The target is the sulfur carrier protein ThiS from Alphaproteobacteria.

Target sequence: MIIYLNGEERQVPAGTSLPELIGQLELDPRGVAVERNREIVMKSHWDQTILAEGDQLELVQFVGGG

Starting nanobody, numbered sequentially along the chain: QVKLQESGGGLVQPGGSLRLSCASSVPISSLLMMGWYRQAPGKQRELVAGITVDGDTGYADSVKGRFTISRDDAKNTVFLQMNSLTTEDTAVYYCNAKAPGPRGTEQYWGQGTQVTVSS

All structures and binding outcomes here are computed, not measured.

The first mutant has asparagine in place of the binder's Leu32 and leucine in place of Gly101, and it is predicted to bind far more loosely than its parent, the starting design. In the parent, Leu32 of CDR1 rests on the target's Ala33, Val34, Glu35, Ile40 and Val60, while Gly101 of CDR3 only grazes Glu35 and Arg38. The mutant has no reliable pose, so either change could be responsible.

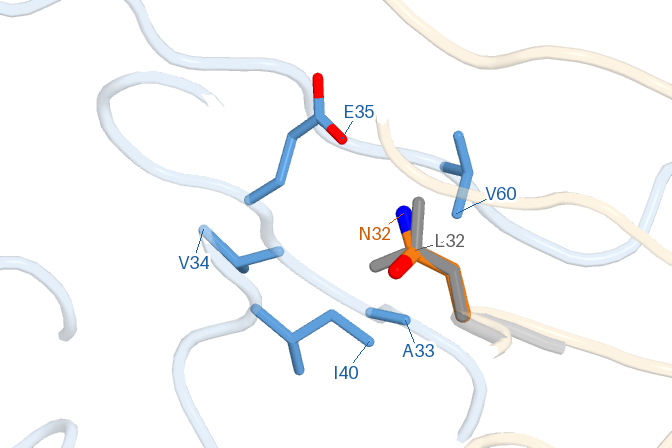
Asparagine in place of Leu32, overlaid on the parent's pose near target Ala33, Val34, Glu35, Ile40 and Val60, with the old side chain gray, the new one orange and the target blue. The close-ups each come from a single predicted structure, whose polar contacts are dashed; a bond that most other predictions lack is treated as absent in the text.

With tyrosine in place of Thr52, predicted binding strength is far lower than the parent's. This CDR2 threonine sits against the target's Gly31 and Phe62. The mutant cannot be placed with confidence, perhaps because a large ring does not fit there.

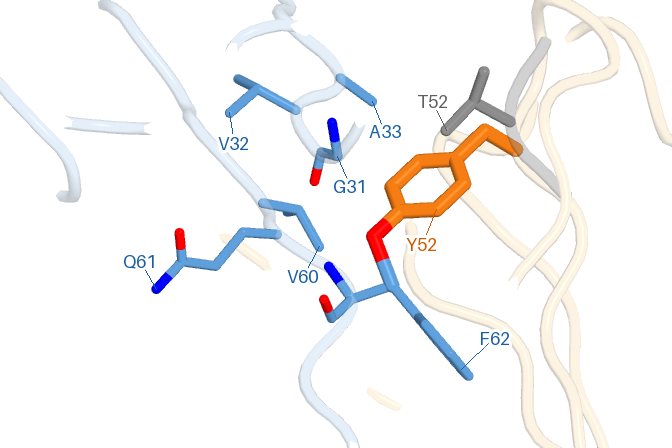
Tyrosine in place of Thr52, with target Gly31, Val60, Gln61 and Phe62.

In the modelled complex, the mutant with alanine in place of Ser30 binds about as favorably as the parent. Both side chains merely brush the target's Ile40, so the hydroxyl seems dispensable. Hydrogen bonds appear from the binder's Pro102 backbone to target Arg38 and from its Thr105 to target Glu35, but bring no net gain. The parent stays.

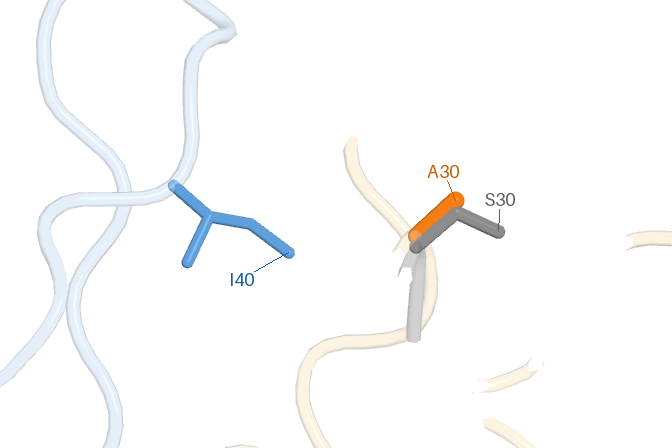
Alanine in place of Ser30, with target Ile40.

Alanine in place of Leu31, isoleucine in place of Leu32 and proline in place of Gly101 together give much looser predicted binding, with no dependable pose. Of the original residues, only Leu32 makes substantial contact. Isoleucine keeps its hydrophobicity but branches nearer the backbone, and proline restricts a loop that glycine leaves flexible. These effects cannot be separated.

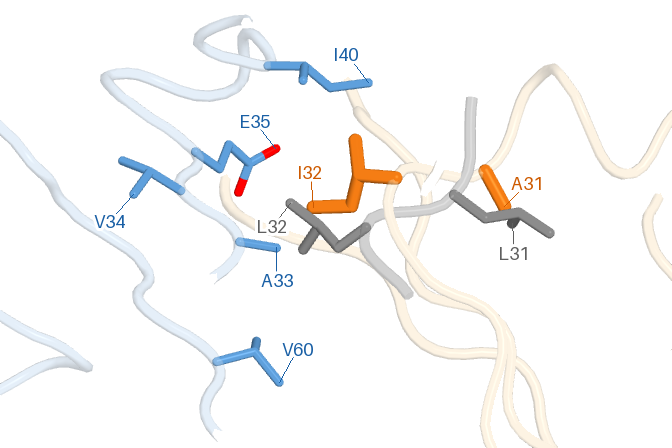
Isoleucine in place of Leu32 and alanine in place of Leu31, with target Ala33, Val34, Glu35, Ile40 and Val60.

For leucine in place of Ser30, valine in place of Gly104 and asparagine in place of Thr105, computed binding strength falls far below the parent's. Thr105 of CDR3 lies on the target's Val60, and asparagine lacks its methyl group. The other changes add bulk near target Ile40 and Glu58. Without a trustworthy pose, any of them could be the cause.

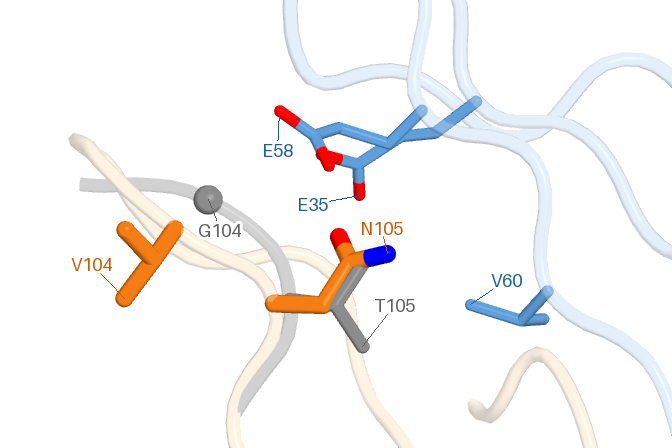
Asparagine in place of Thr105 and valine in place of Gly104, overlaid on the parent's pose near target Glu35, Glu58 and Val60.

A mutant with isoleucine in place of Met33, glutamate in place of Gly58 and arginine in place of Gly104 is predicted to bind more favorably than the parent. Ile33 keeps methionine's contacts with the target's Val60, Gln61 and Phe62 and adds Ala33. The binder's new Glu58, in CDR2, leans on Phe62, which glycine hardly reached.

Arg104 forms a salt bridge with the target's own Glu58, lies against Asn6 and Gly7, and hydrogen bonds to the Asn6 backbone. Elsewhere in the binder, Thr105 gains a hydrogen bond to target Glu35, and Leu32 leaves Val60. The credit cannot be divided, and all three changes pass into the new parent.

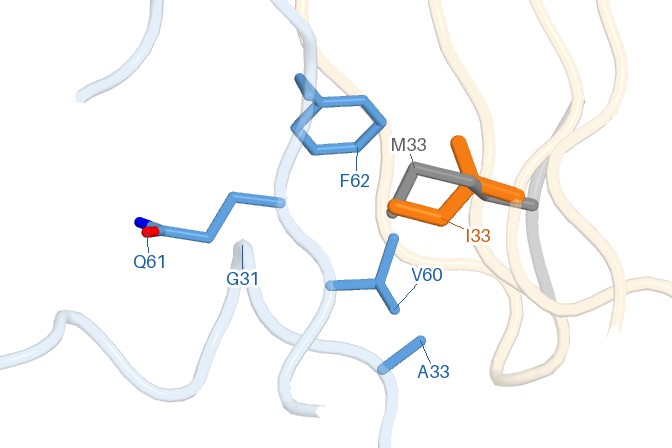
Isoleucine in place of Met33, with target Ala33, Val60, Gln61 and Phe62.

Tryptophan in place of Ile33 is expected to loosen binding greatly. Isoleucine, like methionine before it, fits against the target's Val60, Gln61 and Phe62. No convincing pose emerges for tryptophan, which suggests that its rigid double ring is too large for the space.

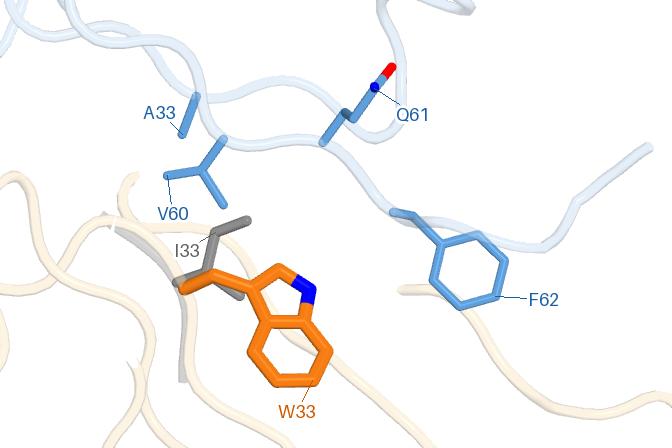
Tryptophan in place of Ile33, with target Ala33, Val60, Gln61 and Phe62.

Predicted binding is far weaker with valine in place of Ser30, glycine in place of Leu31 and threonine in place of Ile51. In the parent, the first two skim the target's Ile40 and the third skims Phe62. Such slight contacts do not explain why the pose becomes uncertain, though these residues may help shape the binding loops.

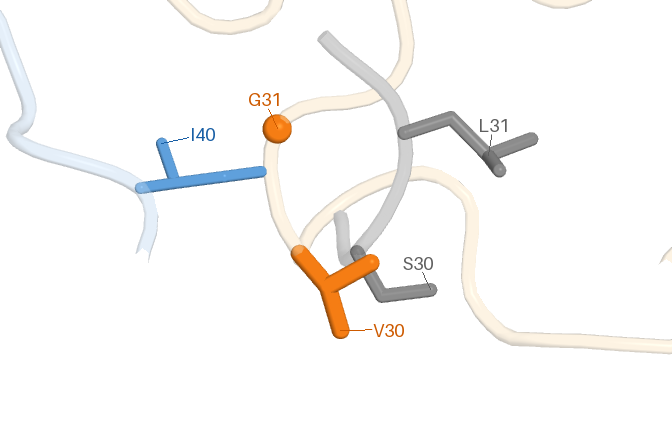
Valine in place of Ser30 and glycine in place of Leu31, overlaid on the parent's pose near target Ile40.

In simulations, serine in place of Pro102 makes predicted binding more favorable. Proline scarcely meets the target's Arg38, whereas serine makes a backbone hydrogen bond with it. Removing the proline ring may let CDR3 settle better, although a similar bond brought no gain in the Ala30 mutant. Ser102 is carried forward.

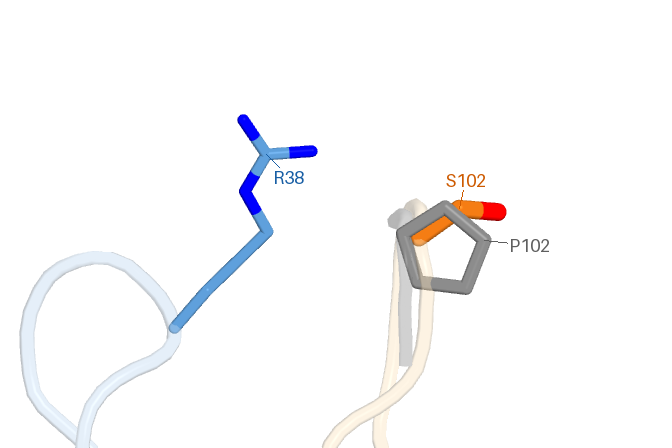
Serine in place of Pro102, with target Arg38.

The mutant with serine in place of Arg104 is predicted to bind more loosely than this new parent. The short side chain only just reaches the target's Glu58, losing the salt bridge along with the contacts to Asn6 and Gly7. This single change suggests that arginine's reach and positive charge contribute here, and Arg104 stays.

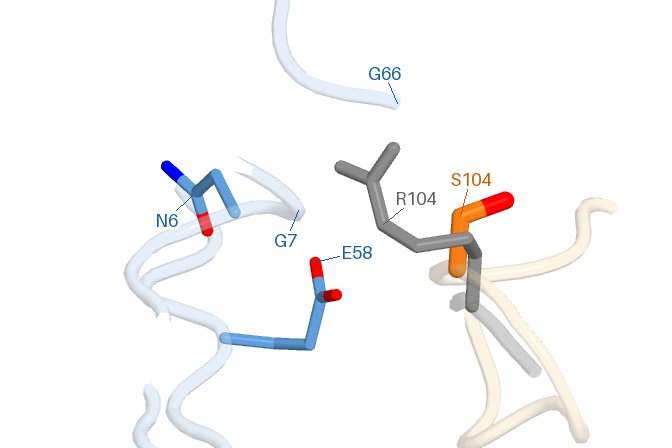
Serine in place of Arg104, with target Asn6, Gly7 and Glu58.

With alanine in place of Ile33, asparagine in place of Gly50 and threonine in place of Val53, modelled binding strength is far lower, and the pose is unresolved. Alanine offers less surface to the target's Val60 and Phe62. Asparagine adds bulk near Phe62, and threonine puts a hydroxyl where Val53 meets the hydrophobic Ile40 and Met42. Each is a plausible cost.

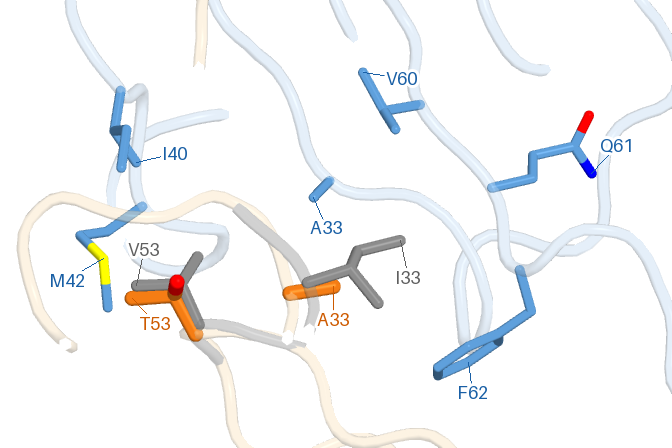
Alanine in place of Ile33 and threonine in place of Val53, with target Ala33, Ile40, Met42, Val60 and Phe62.

The mutant with serine in place of Asp56, asparagine in place of the binder's Glu58 and arginine in place of Pro100 is expected to bind much less favorably. In the parent, Asp56 touches the target's Arg30 and forms a salt bridge with Lys43, while Glu58 rests on Phe62 and Pro100 on Glu35. The changes remove negative charge from CDR2 and add positive charge near target Arg38. That may be unfavorable, but there is no credible pose to check.

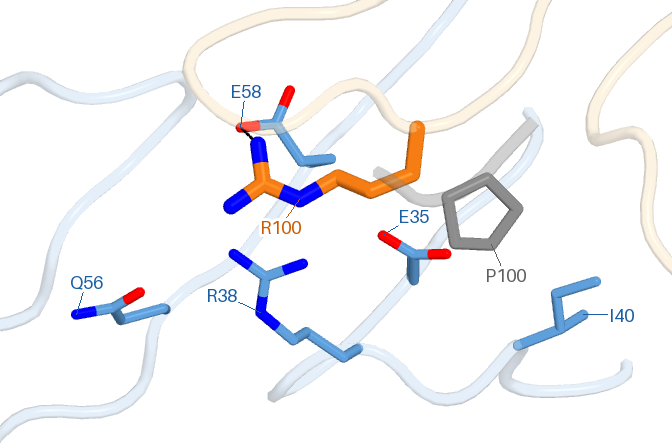
Arginine in place of Pro100, with target Glu35, Arg38 and Ile40.

Tyrosine in place of Asp54 gives far looser predicted binding. Aspartate lies against the target's Lys43 and hydrogen bonds to its backbone. Tyrosine reaches further, contacting Ala33, Val41, Met42, Lys43 and Trp46 and hydrogen bonding to Trp46 and the backbones of Val34 and Val41.

Meanwhile, the binder's Leu32 loses target Val34, Val53 loses Met42, and Arg104 loses its bond to the Asn6 backbone. The ring may be displacing its neighbors, so a richer set of local contacts need not improve the whole interface.

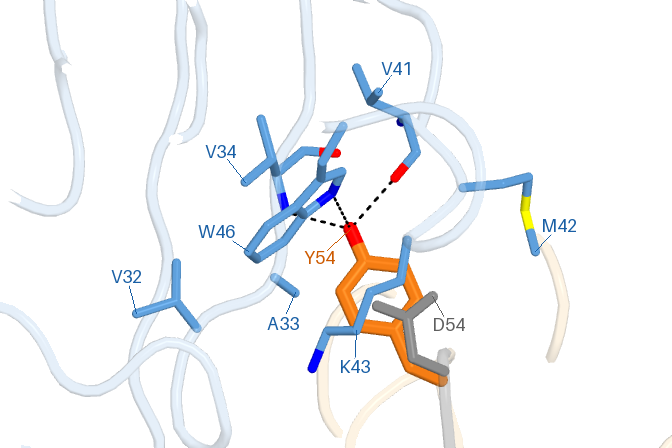
Tyrosine in place of Asp54, with target Ala33, Val34, Val41, Met42, Lys43 and Trp46.

Computed binding strength is lower than the parent's with tyrosine in place of the binder's Glu58 and serine in place of Arg104. Tyrosine still rests on the target's Phe62, now joined by the framework residue Leu47. Ser104 again gives up arginine's contacts, and Thr105 loses a hydrogen bond to target Glu58. The outcome resembles that of Ser104 alone, so tyrosine does not appear to compensate.

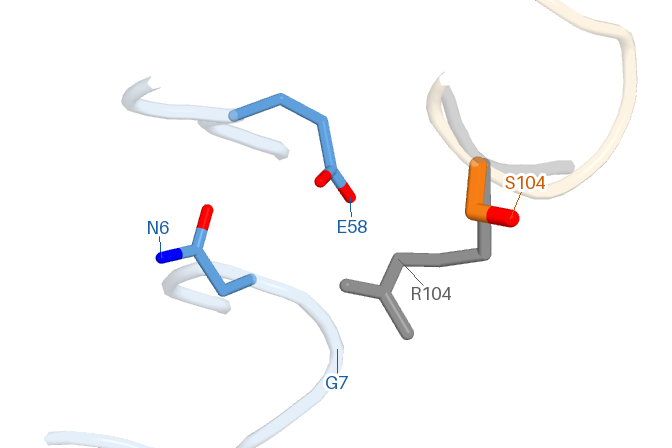
Serine in place of Arg104, with target Asn6, Gly7 and Glu58.

In simulations, leucine in place of Gly50, methionine in place of the binder's Glu58 and lysine in place of Arg104 make predicted binding far less favorable, and no firm pose is found. The first two alter the surface beside the target's Phe62, where leucine may crowd a spot suited to glycine. Lysine keeps arginine's charge but has fewer hydrogen bond donors. None of these changes is isolated.

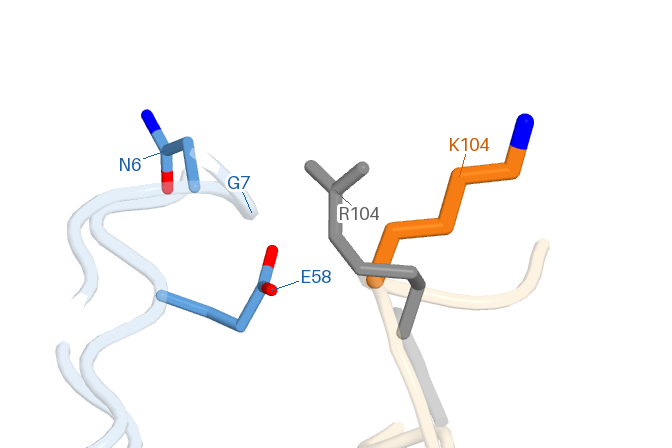
Lysine in place of Arg104, overlaid on the parent's pose near target Asn6, Gly7 and Glu58.

The mutant with serine in place of Leu32 and tyrosine in place of Asp54 is predicted to bind more tightly than the parent. Tyr54 makes the same contacts as it did alone. Ser32 gives up leucine's hold on the target's Ala33, Val34 and Ile40, but hydrogen bonds to Glu35 and touches Val60. The binder's Pro100 gains contact with target Arg38 and Ile40, and Thr105 with Glu35. Val53 loses Met42, and the hydrogen bonds from Ser102 to Arg38 and from Thr105 to target Glu58 disappear.

Because Tyr54 alone fares so poorly on the same parent, serine makes the difference in this pairing. Leu32 and Tyr54 both reach toward target Ala33 and Val34, so the smaller serine probably makes room for the ring. Serine is not tested alone, and both changes are kept.

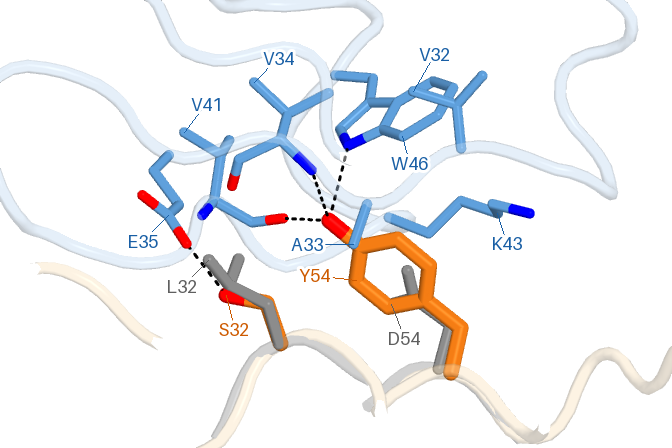
Tyrosine in place of Asp54 and serine in place of Leu32, with target Ala33, Val34, Glu35, Val41, Lys43 and Trp46.

This mutant is the best design overall, with a confidently modelled interface and far stronger predicted binding than the starting nanobody. It carries Ser32, Ile33, Tyr54, Glu58, Ser102 and Arg104.

Final sequence: QVKLQESGGGLVQPGGSLRLSCASSVPISSLSIMGWYRQAPGKQRELVAGITVYGDTEYADSVKGRFTISRDDAKNTVFLQMNSLTTEDTAVYYCNAKAPGSRRTEQYWGQGTQVTVSS

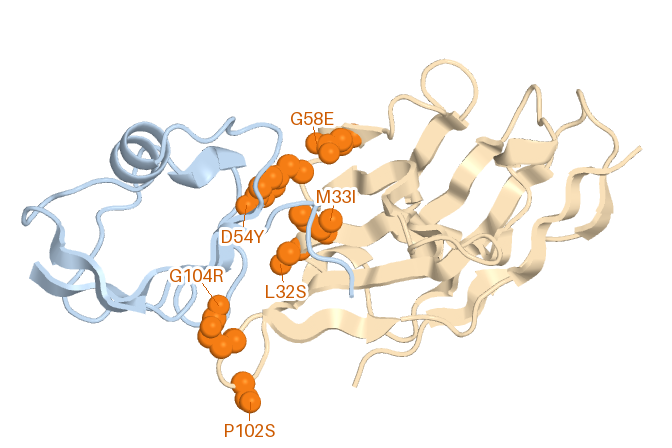
The whole final complex, with the target pale blue, the binder pale orange and the side chains that differ from the start as orange spheres.

The predictions favor a binder that covers the target's Ala33, Val60 and Phe62 with modestly sized side chains, here Ile33 and Thr52. The binder's Tyr37 and Lys98 hydrogen bond to the target's backbone between Gln61 and Val63, while Val53 and Pro100 cover Ile40. Tyrosine at binder position 54 is favored for reaching Val41 and Trp46 when paired with a small serine at 32.

Around this core, the favored design meets the target's charges with complementary groups: Arg104 for target Glu58, Asp56 for Lys43, and the hydroxyls of Ser32 and Thr105 for Glu35. Serine is also preferred to proline at binder position 102.

The predictions argue against large rings at binder positions 33 and 52, against shortening Arg104 to serine, and against Tyr54 while Leu32 remains. Replacing Gly50 or Gly101 also accompanies large predicted losses, but only in combination with other changes, so that warning is less certain.